A tyrosine flanked by other aromatic rings, a methionine and several glutamates is the landmark of this site, which lies mostly on β-strands. The target is an Activator of Hsp90 ATPase homologue 1/2-like C-terminal domain-containing protein from Corynebacterium, and the binder is a 63-residue miniprotein.

Target sequence: MSEKRASQRKGGGTSVALADARDALDVENFEPTGDIEETDNGRQIVISRELPQAPQVVWGYLADAARISRWFGHCHTMDNPSHMTMVSEDIESSYDVTIAESMPPHYLHLDVNDHQGHDLKLRFYLAEENGQTYLEFHHSVEGVEDQLGLIAPKWELILDRLEIALDGGNINDVRLANYSSQIEHYSGAATLR

Starting binder: SMRDYEPLIIFKRGNRFFIPFKLGGELSAKLVTREELLEIMEELKRDGNYEAYEFYKRELEKM

Predicted starting complex, target first:
Amino acid sequence: MSEKRASQRKGGGTSVALADARDALDVENFEPTGDIEETDNGRQIVISRELPQAPQVVWGYLADAARISRWFGHCHTMDNPSHMTMVSEDIESSYDVTIAESMPPHYLHLDVNDHQGHDLKLRFYLAEENGQTYLEFHHSVEGVEDQLGLIAPKWELILDRLEIALDGGNINDVRLANYSSQIEHYSGAATLR
Amino acid sequence: SMRDYEPLIIFKRGNRFFIPFKLGGELSAKLVTREELLEIMEELKRDGNYEAYEFYKRELEKM
């Protein structure tokens, strides 16, 4: 997926620098890879990735706190050990995460409190395909229908960073601005449901 | 071998199913089409694992 994002790059440097305006116009935007789907758990944001690593390797990046910090952003635990603060210039978020169900290395269900009145459910499904991983990510829609245009592109970014980290790359090679065109896609999908 | 197959849960997405299971006590998971799931069900029935067969049959009937 990251290679596809790089191969889809348009633009490049400009011969005339009108700094902020030119930079904004030259930012590559990635096409959405997910959609809103009906599942047994109700409507979900569904995003998938094909990862060259085996499920056990991918699982380590989902369940090992040190490895999670390589792609999810800085995890900062305070007096509440379940409370994680996401500190990045792209995503400034604070989540309280509880593992609701875990079947290593194939299934993880997280209950997430965003401290904005939302109780969110996140699920990771890891199927093995020819020694590789098909990862399917679900994020609950109930209670946040009006915010999917903000939430889903962020998770597209986060999952791309997971893929980059698994490859030993630099997660800052992708930025939230690269996902701005996805806002309309996910906002429209929510209204059609 | 299919006699030791224990389905856990099934997740549906359009025409595909994510099926975690245990086989001989070892956890695995597949992403399958309906046709592939039906083939697995026939193997389960052929090997006498009617409990697993009925689990998938019931899940498919819910759709």

That tyrosine is the target's Y125. All structures and binding outcomes here are computed, not measured. Each candidate makes substitutions in the template, the best binder so far, and is compared with it. The first template is the starting design, which the prediction cannot place reliably on the target.

## Candidate 1: I9K

I9K leaves predicted binding about the same. It puts a charge on the binder's first strand, but neither version has a dependable pose, so we learn little about this position. The template stays.

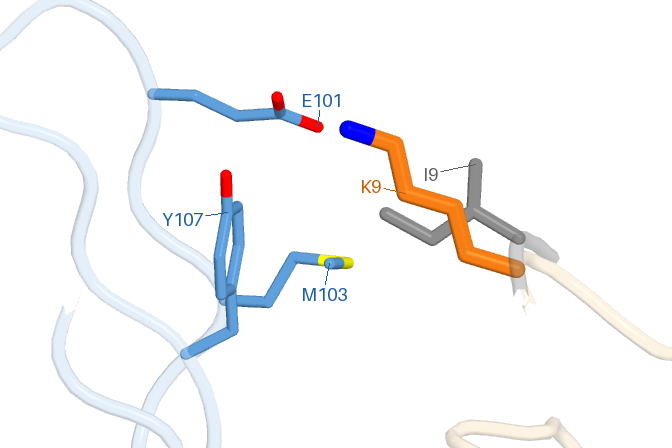
I9K near target E101, M103 and Y107, with the old side chain gray, the new one orange and target residues blue. Only one of the repeated predictions is pictured each time, with dashes for its possible hydrogen bonds; the text follows the consensus of the predictions, so the two can differ.

## Candidate 2: F11K

With F11K, predicted binding is stronger. The binder now settles into a defined pose, in which the new lysine on its first strand hydrogen-bonds to the backbone of target E38. That polar anchor plausibly helps, since phenylalanine cannot supply it. This becomes the template.

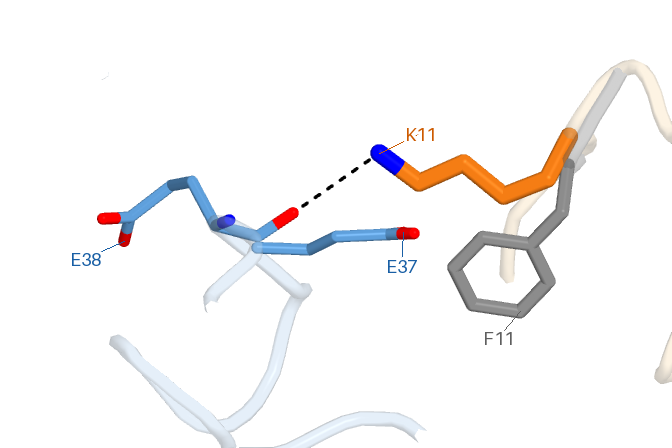
F11K beside target E37 and E38, with the old binder laid onto the new pose.

## Candidate 3: L27Y+L31V

L27Y+L31V scores far below the template. Both positions are on the binder's third strand. L27 rests against target M103, Y107 and Y125, while L31 pairs its backbone with target E128 and lies against E129 and Y134. The variant has no reliable pose. Tyrosine may be too bulky or valine too short, but the effects cannot be separated.

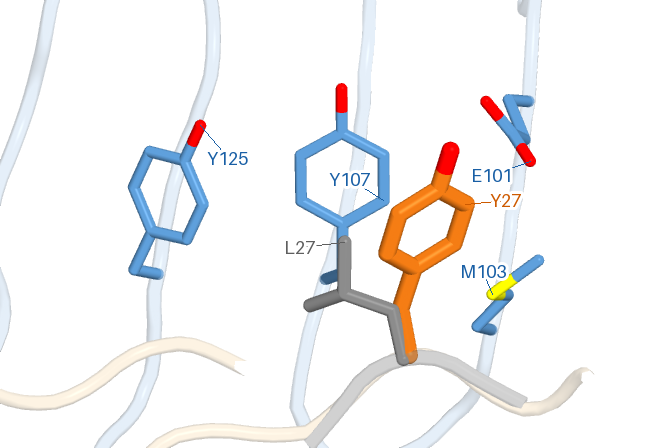
L27Y among target E101, M103, Y107 and Y125, with the variant laid onto the earlier pose.

## Candidate 4: K11F+E26V+L44I

Predicted binding is much weaker with K11F+E26V+L44I. The pose dissolves, and with it the lysine's bond to target E38. Binder E26 only grazes target M103, and binder L44, in the first helix, has no lasting contact. The lysine is the natural suspect, though it is not tested alone here.

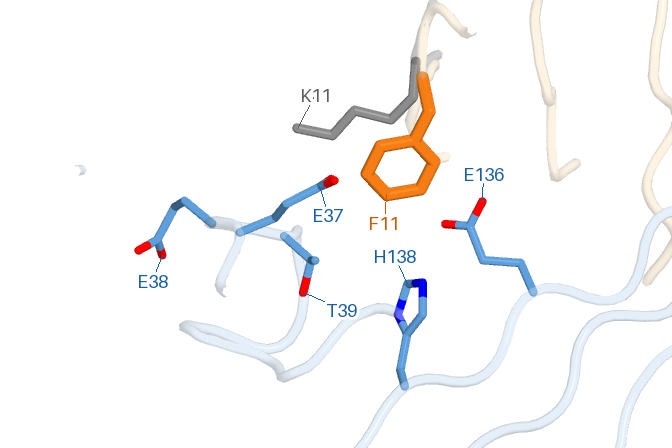
K11F near target E37, E38, E136 and H138, with the variant laid onto the earlier pose.

## Candidate 5: R16K+F18N+L27I

R16K+F18N+L27I also scores far below the template. On the binder's second strand, R16 forms salt bridges with target E50 and E129, and F18 covers Y125, A127, Y134 and E136. The variant cannot be placed with confidence. Trading that broad ring for a small amide seems the harshest change, although the shorter cation and the reshaped side chain at 27 may contribute.

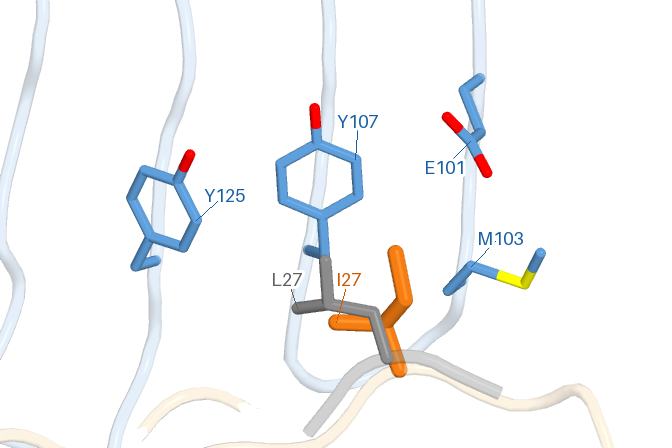
L27I near target E101, M103, Y107 and Y125.

## Candidate 6: K11F+P20A

K11F+P20A makes predicted binding much stronger. Position 11 gives up its bond to target E38, and the phenylalanine lies against Y125 and E136. On the second strand, P20 touched target Y125, whereas alanine makes no persistent contact. The interface shifts around them: binder I9 leaves target D40 for Y107 and Y125, F18 gains L126, and R13 lets go of Y134.

This sequence is simply the starting design with P20A, so that substitution accounts for the gain over the start. Proline lacks a backbone NH and fits poorly within a strand, so removing it probably lets the sheet sit better. This is the new template.

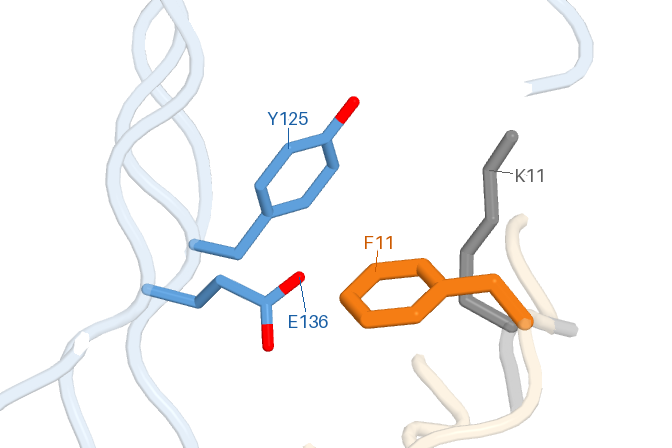
K11F against target Y125 and E136, with the old binder laid onto the new pose.

## Candidate 7: I9G+Y56F

I9G+Y56F falls far below the template in score. Glycine loses the isoleucine's hold on target Y107 and Y125, while position 56, in the binder's second helix, stays off the interface. Contacts gained elsewhere, including backbone pairing between binder L31 and target E128, do not compensate. The likelier cause is glycine, which both removes a hydrophobic side chain and loosens a strand.

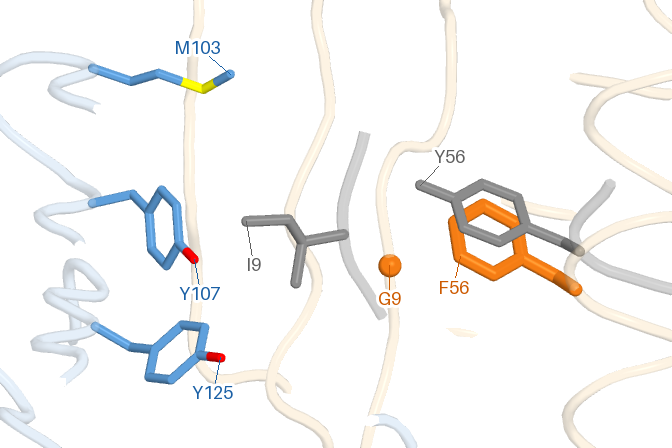
I9G+Y56F, with target M103, Y107 and Y125.

## Candidate 8: L8V+L27K+L31H

For L8V+L27K+L31H, predicted binding is far weaker. Valine at binder position 8 actually meets target M103 more fully than leucine did, and H31 keeps Y134 while adding a hydrogen bond to E129. K27 retains target M103 but loses H106. A charge in that hydrophobic spot may be costly, but the contacts alone do not explain so large a drop.

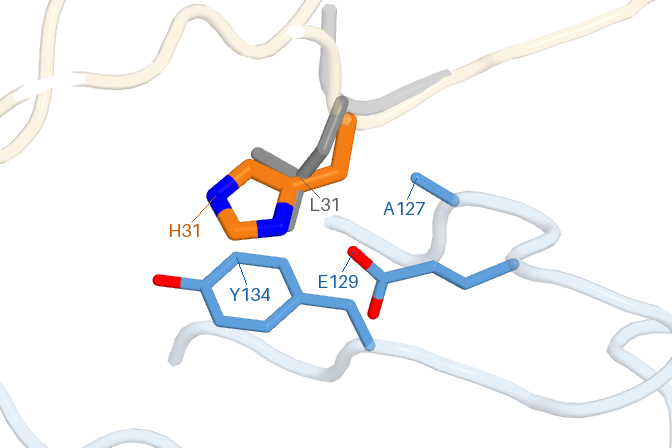
L31H beside target A127, E129 and Y134.

## Candidate 9: R13H+R16K+F18I

The combination R13H+R16K+F18I scores well below the template, a large loss. Binder R13 had salt bridges to target E37 and E136, R16 had one to E129, and F18 lay across Y125, L126 and A127. No trustworthy pose remains. Histidine is short and mostly neutral, lysine offers fewer hydrogen bonds than arginine, and isoleucine covers less than a ring, so any of them could matter.

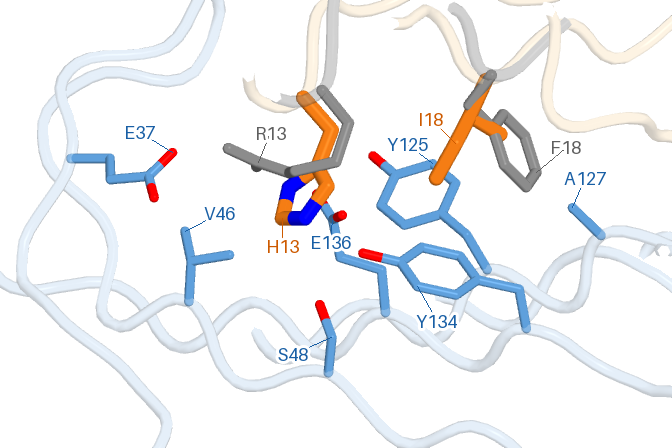
R13H+F18I, with target residues including E37, Y125, A127, Y134 and E136.

## Candidate 10: A20L+E26V+K30R

Predicted binding strengthens with A20L+E26V+K30R. Leucine reaches target H106 and Y107, which alanine did not, and binder A29 now also nestles against target A127. Position 26 has no consistent contact before or after, and position 30 still just brushes target A127 and E128. Leucine against the rings is the most visible explanation, though valine could also help by favoring the third strand's conformation. All three substitutions pass into the template.

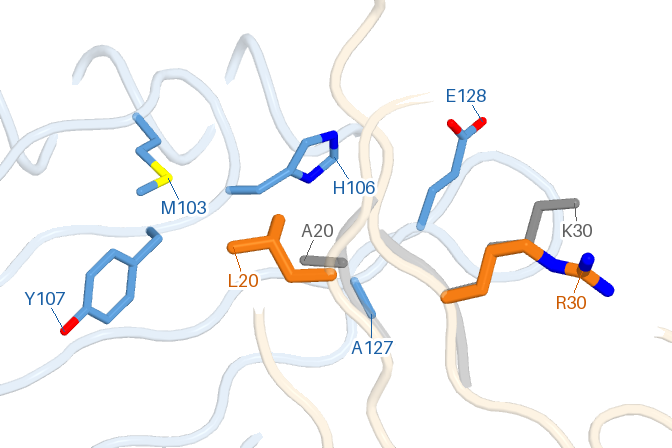
A20L+K30R, with target M103, H106, Y107, A127 and E128.

## Candidate 11: R30K

Reversing one of them, R30K, scores about level with the template. Either cation only skims target A127 and E128. The previous gain therefore seems to belong to A20L, E26V or both. The template keeps R30.

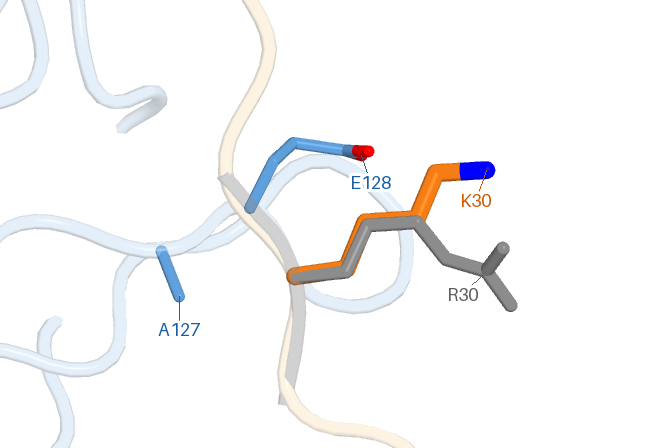
R30K beside target A127 and E128.

## Candidate 12: F11P+R16Y+R30H

F11P+R16Y+R30H weakens predicted binding sharply. Proline keeps target Y125 but loses E136, and binder I9 slips off Y125. Y16 replaces the salt bridge to target E129 with a hydrogen bond to Y134, while H30 remains peripheral. A proline within the first strand and a lost charge pair are both credible causes.

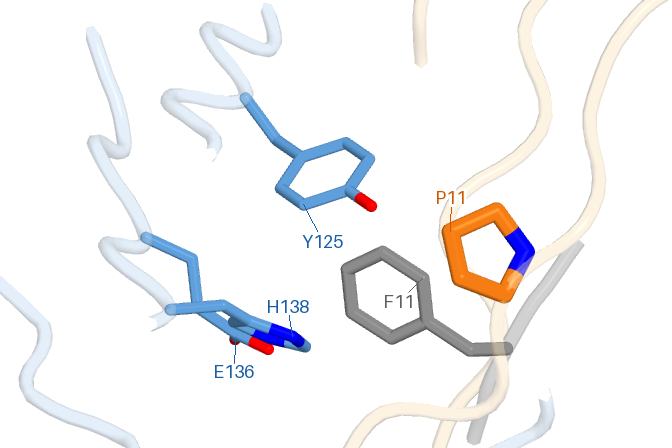
F11P near target Y125, E136 and H138.

## Candidate 13: A29D+L31V

With A29D+L31V, the score drops far below the template's. Binder A29 fits against target H106 and A127 and hydrogen-bonds, backbone to backbone, with E128; L31 leans on Y134. The variant loses its defined pose. Aspartate is a poor strand former and brings negative charge toward an acidic edge, though the shorter valine may share the blame.

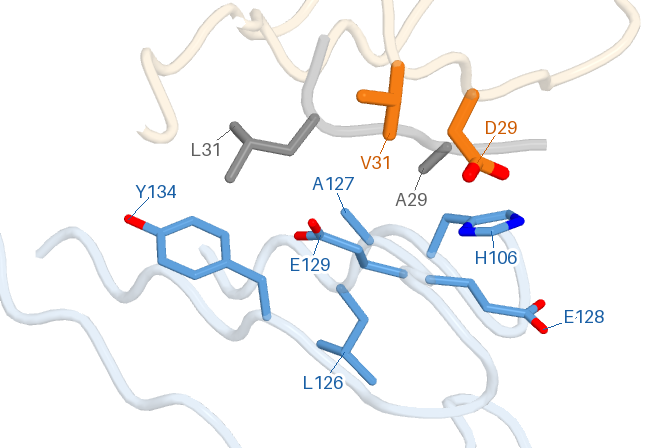
A29D+L31V, with target H106, A127, E128, E129 and Y134.

## Candidate 14: L20K

On its own, L20K gives much weaker predicted binding. The leucine sat against target H106 and Y107, and with lysine the binder no longer docks convincingly. Since alanine was tolerated here without any lasting contact, the trouble is probably the cost of burying a charge rather than just the missing leucine.

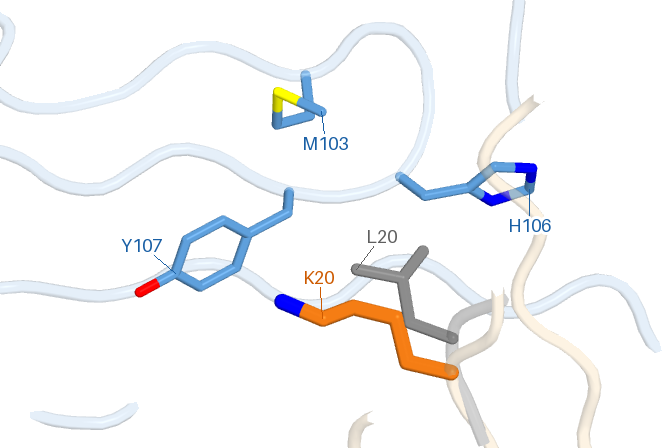
L20K near target M103, H106 and Y107.

## Candidate 15: A29E

A29E scores far below the template too. The alanine's close fit to target H106 and A127, and its backbone pairing with E128, give way to an uncertain pose. This single substitution suggests that the spot has little room for a longer side chain, little tolerance for an acid near target E128, or both.

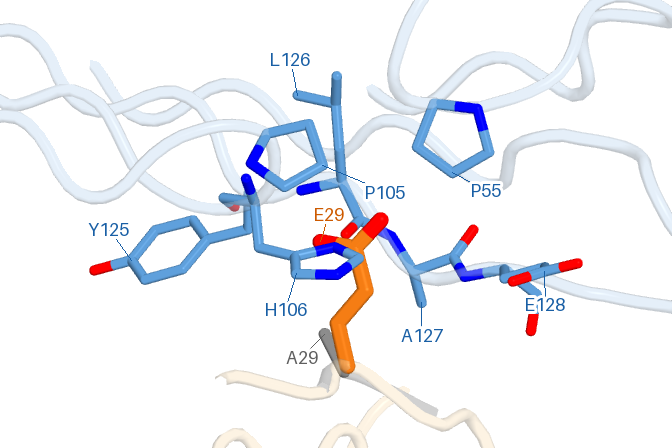
A29E near target H106, L126, A127 and E128, with the variant laid onto the earlier pose.

## Candidate 16: I9V+R13M

Predicted binding is far weaker for I9V+R13M. Valine, only one carbon smaller, no longer holds target Y107 and Y125. Methionine touches target Y125 and E136 but cannot reproduce the salt bridges to E37 and E136. Binder F11 also loses target E136, and A29 loses A127. Both substitutions remove contacts, so neither can be singled out.

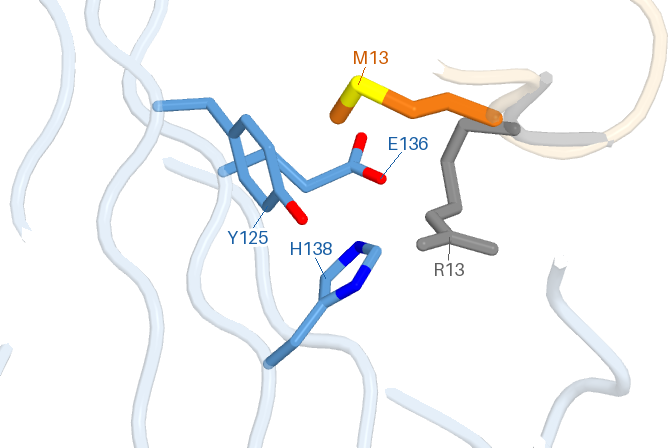
R13M near target Y125, E136 and H138, with the old binder laid onto the new pose.

## What the target wants

The best design is candidate 10, which differs from the start by P20L+E26V+K30R. It scores far above the start and has a confidently predicted interface.

Final binder: SMRDYEPLIIFKRGNRFFILFKLGGVLSARLVTREELLEIMEELKRDGNYEAYEFYKRELEKM

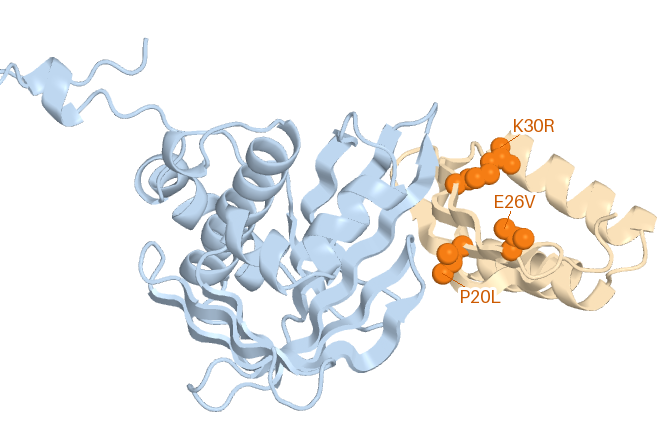
The final complex, with the target pale blue, the binder pale orange and side chains that differ from the start as orange spheres.

The predictions favor a three-stranded binder face with a hydrophobic center. Binder I9, F11 and F18 gather around target Y125, L20 and L27 cover the neighboring patch of M103, H106 and Y107, and L31 meets Y134. Small A29 sits where the binder's backbone pairs with target E128. At the rim, the favored design uses arginines: R13 for target E37 and E136, and R16 for E129. Position 30 accepts lysine or arginine. Binder E59 remains close to target D40, a like-charge pairing that no candidate addresses directly.

The clearest things to avoid are proline or lysine at binder position 20 and glutamate at 29. The predictions also disfavor shrinking the hydrophobic side chains or replacing the rim arginines, although that evidence comes only from combined substitutions.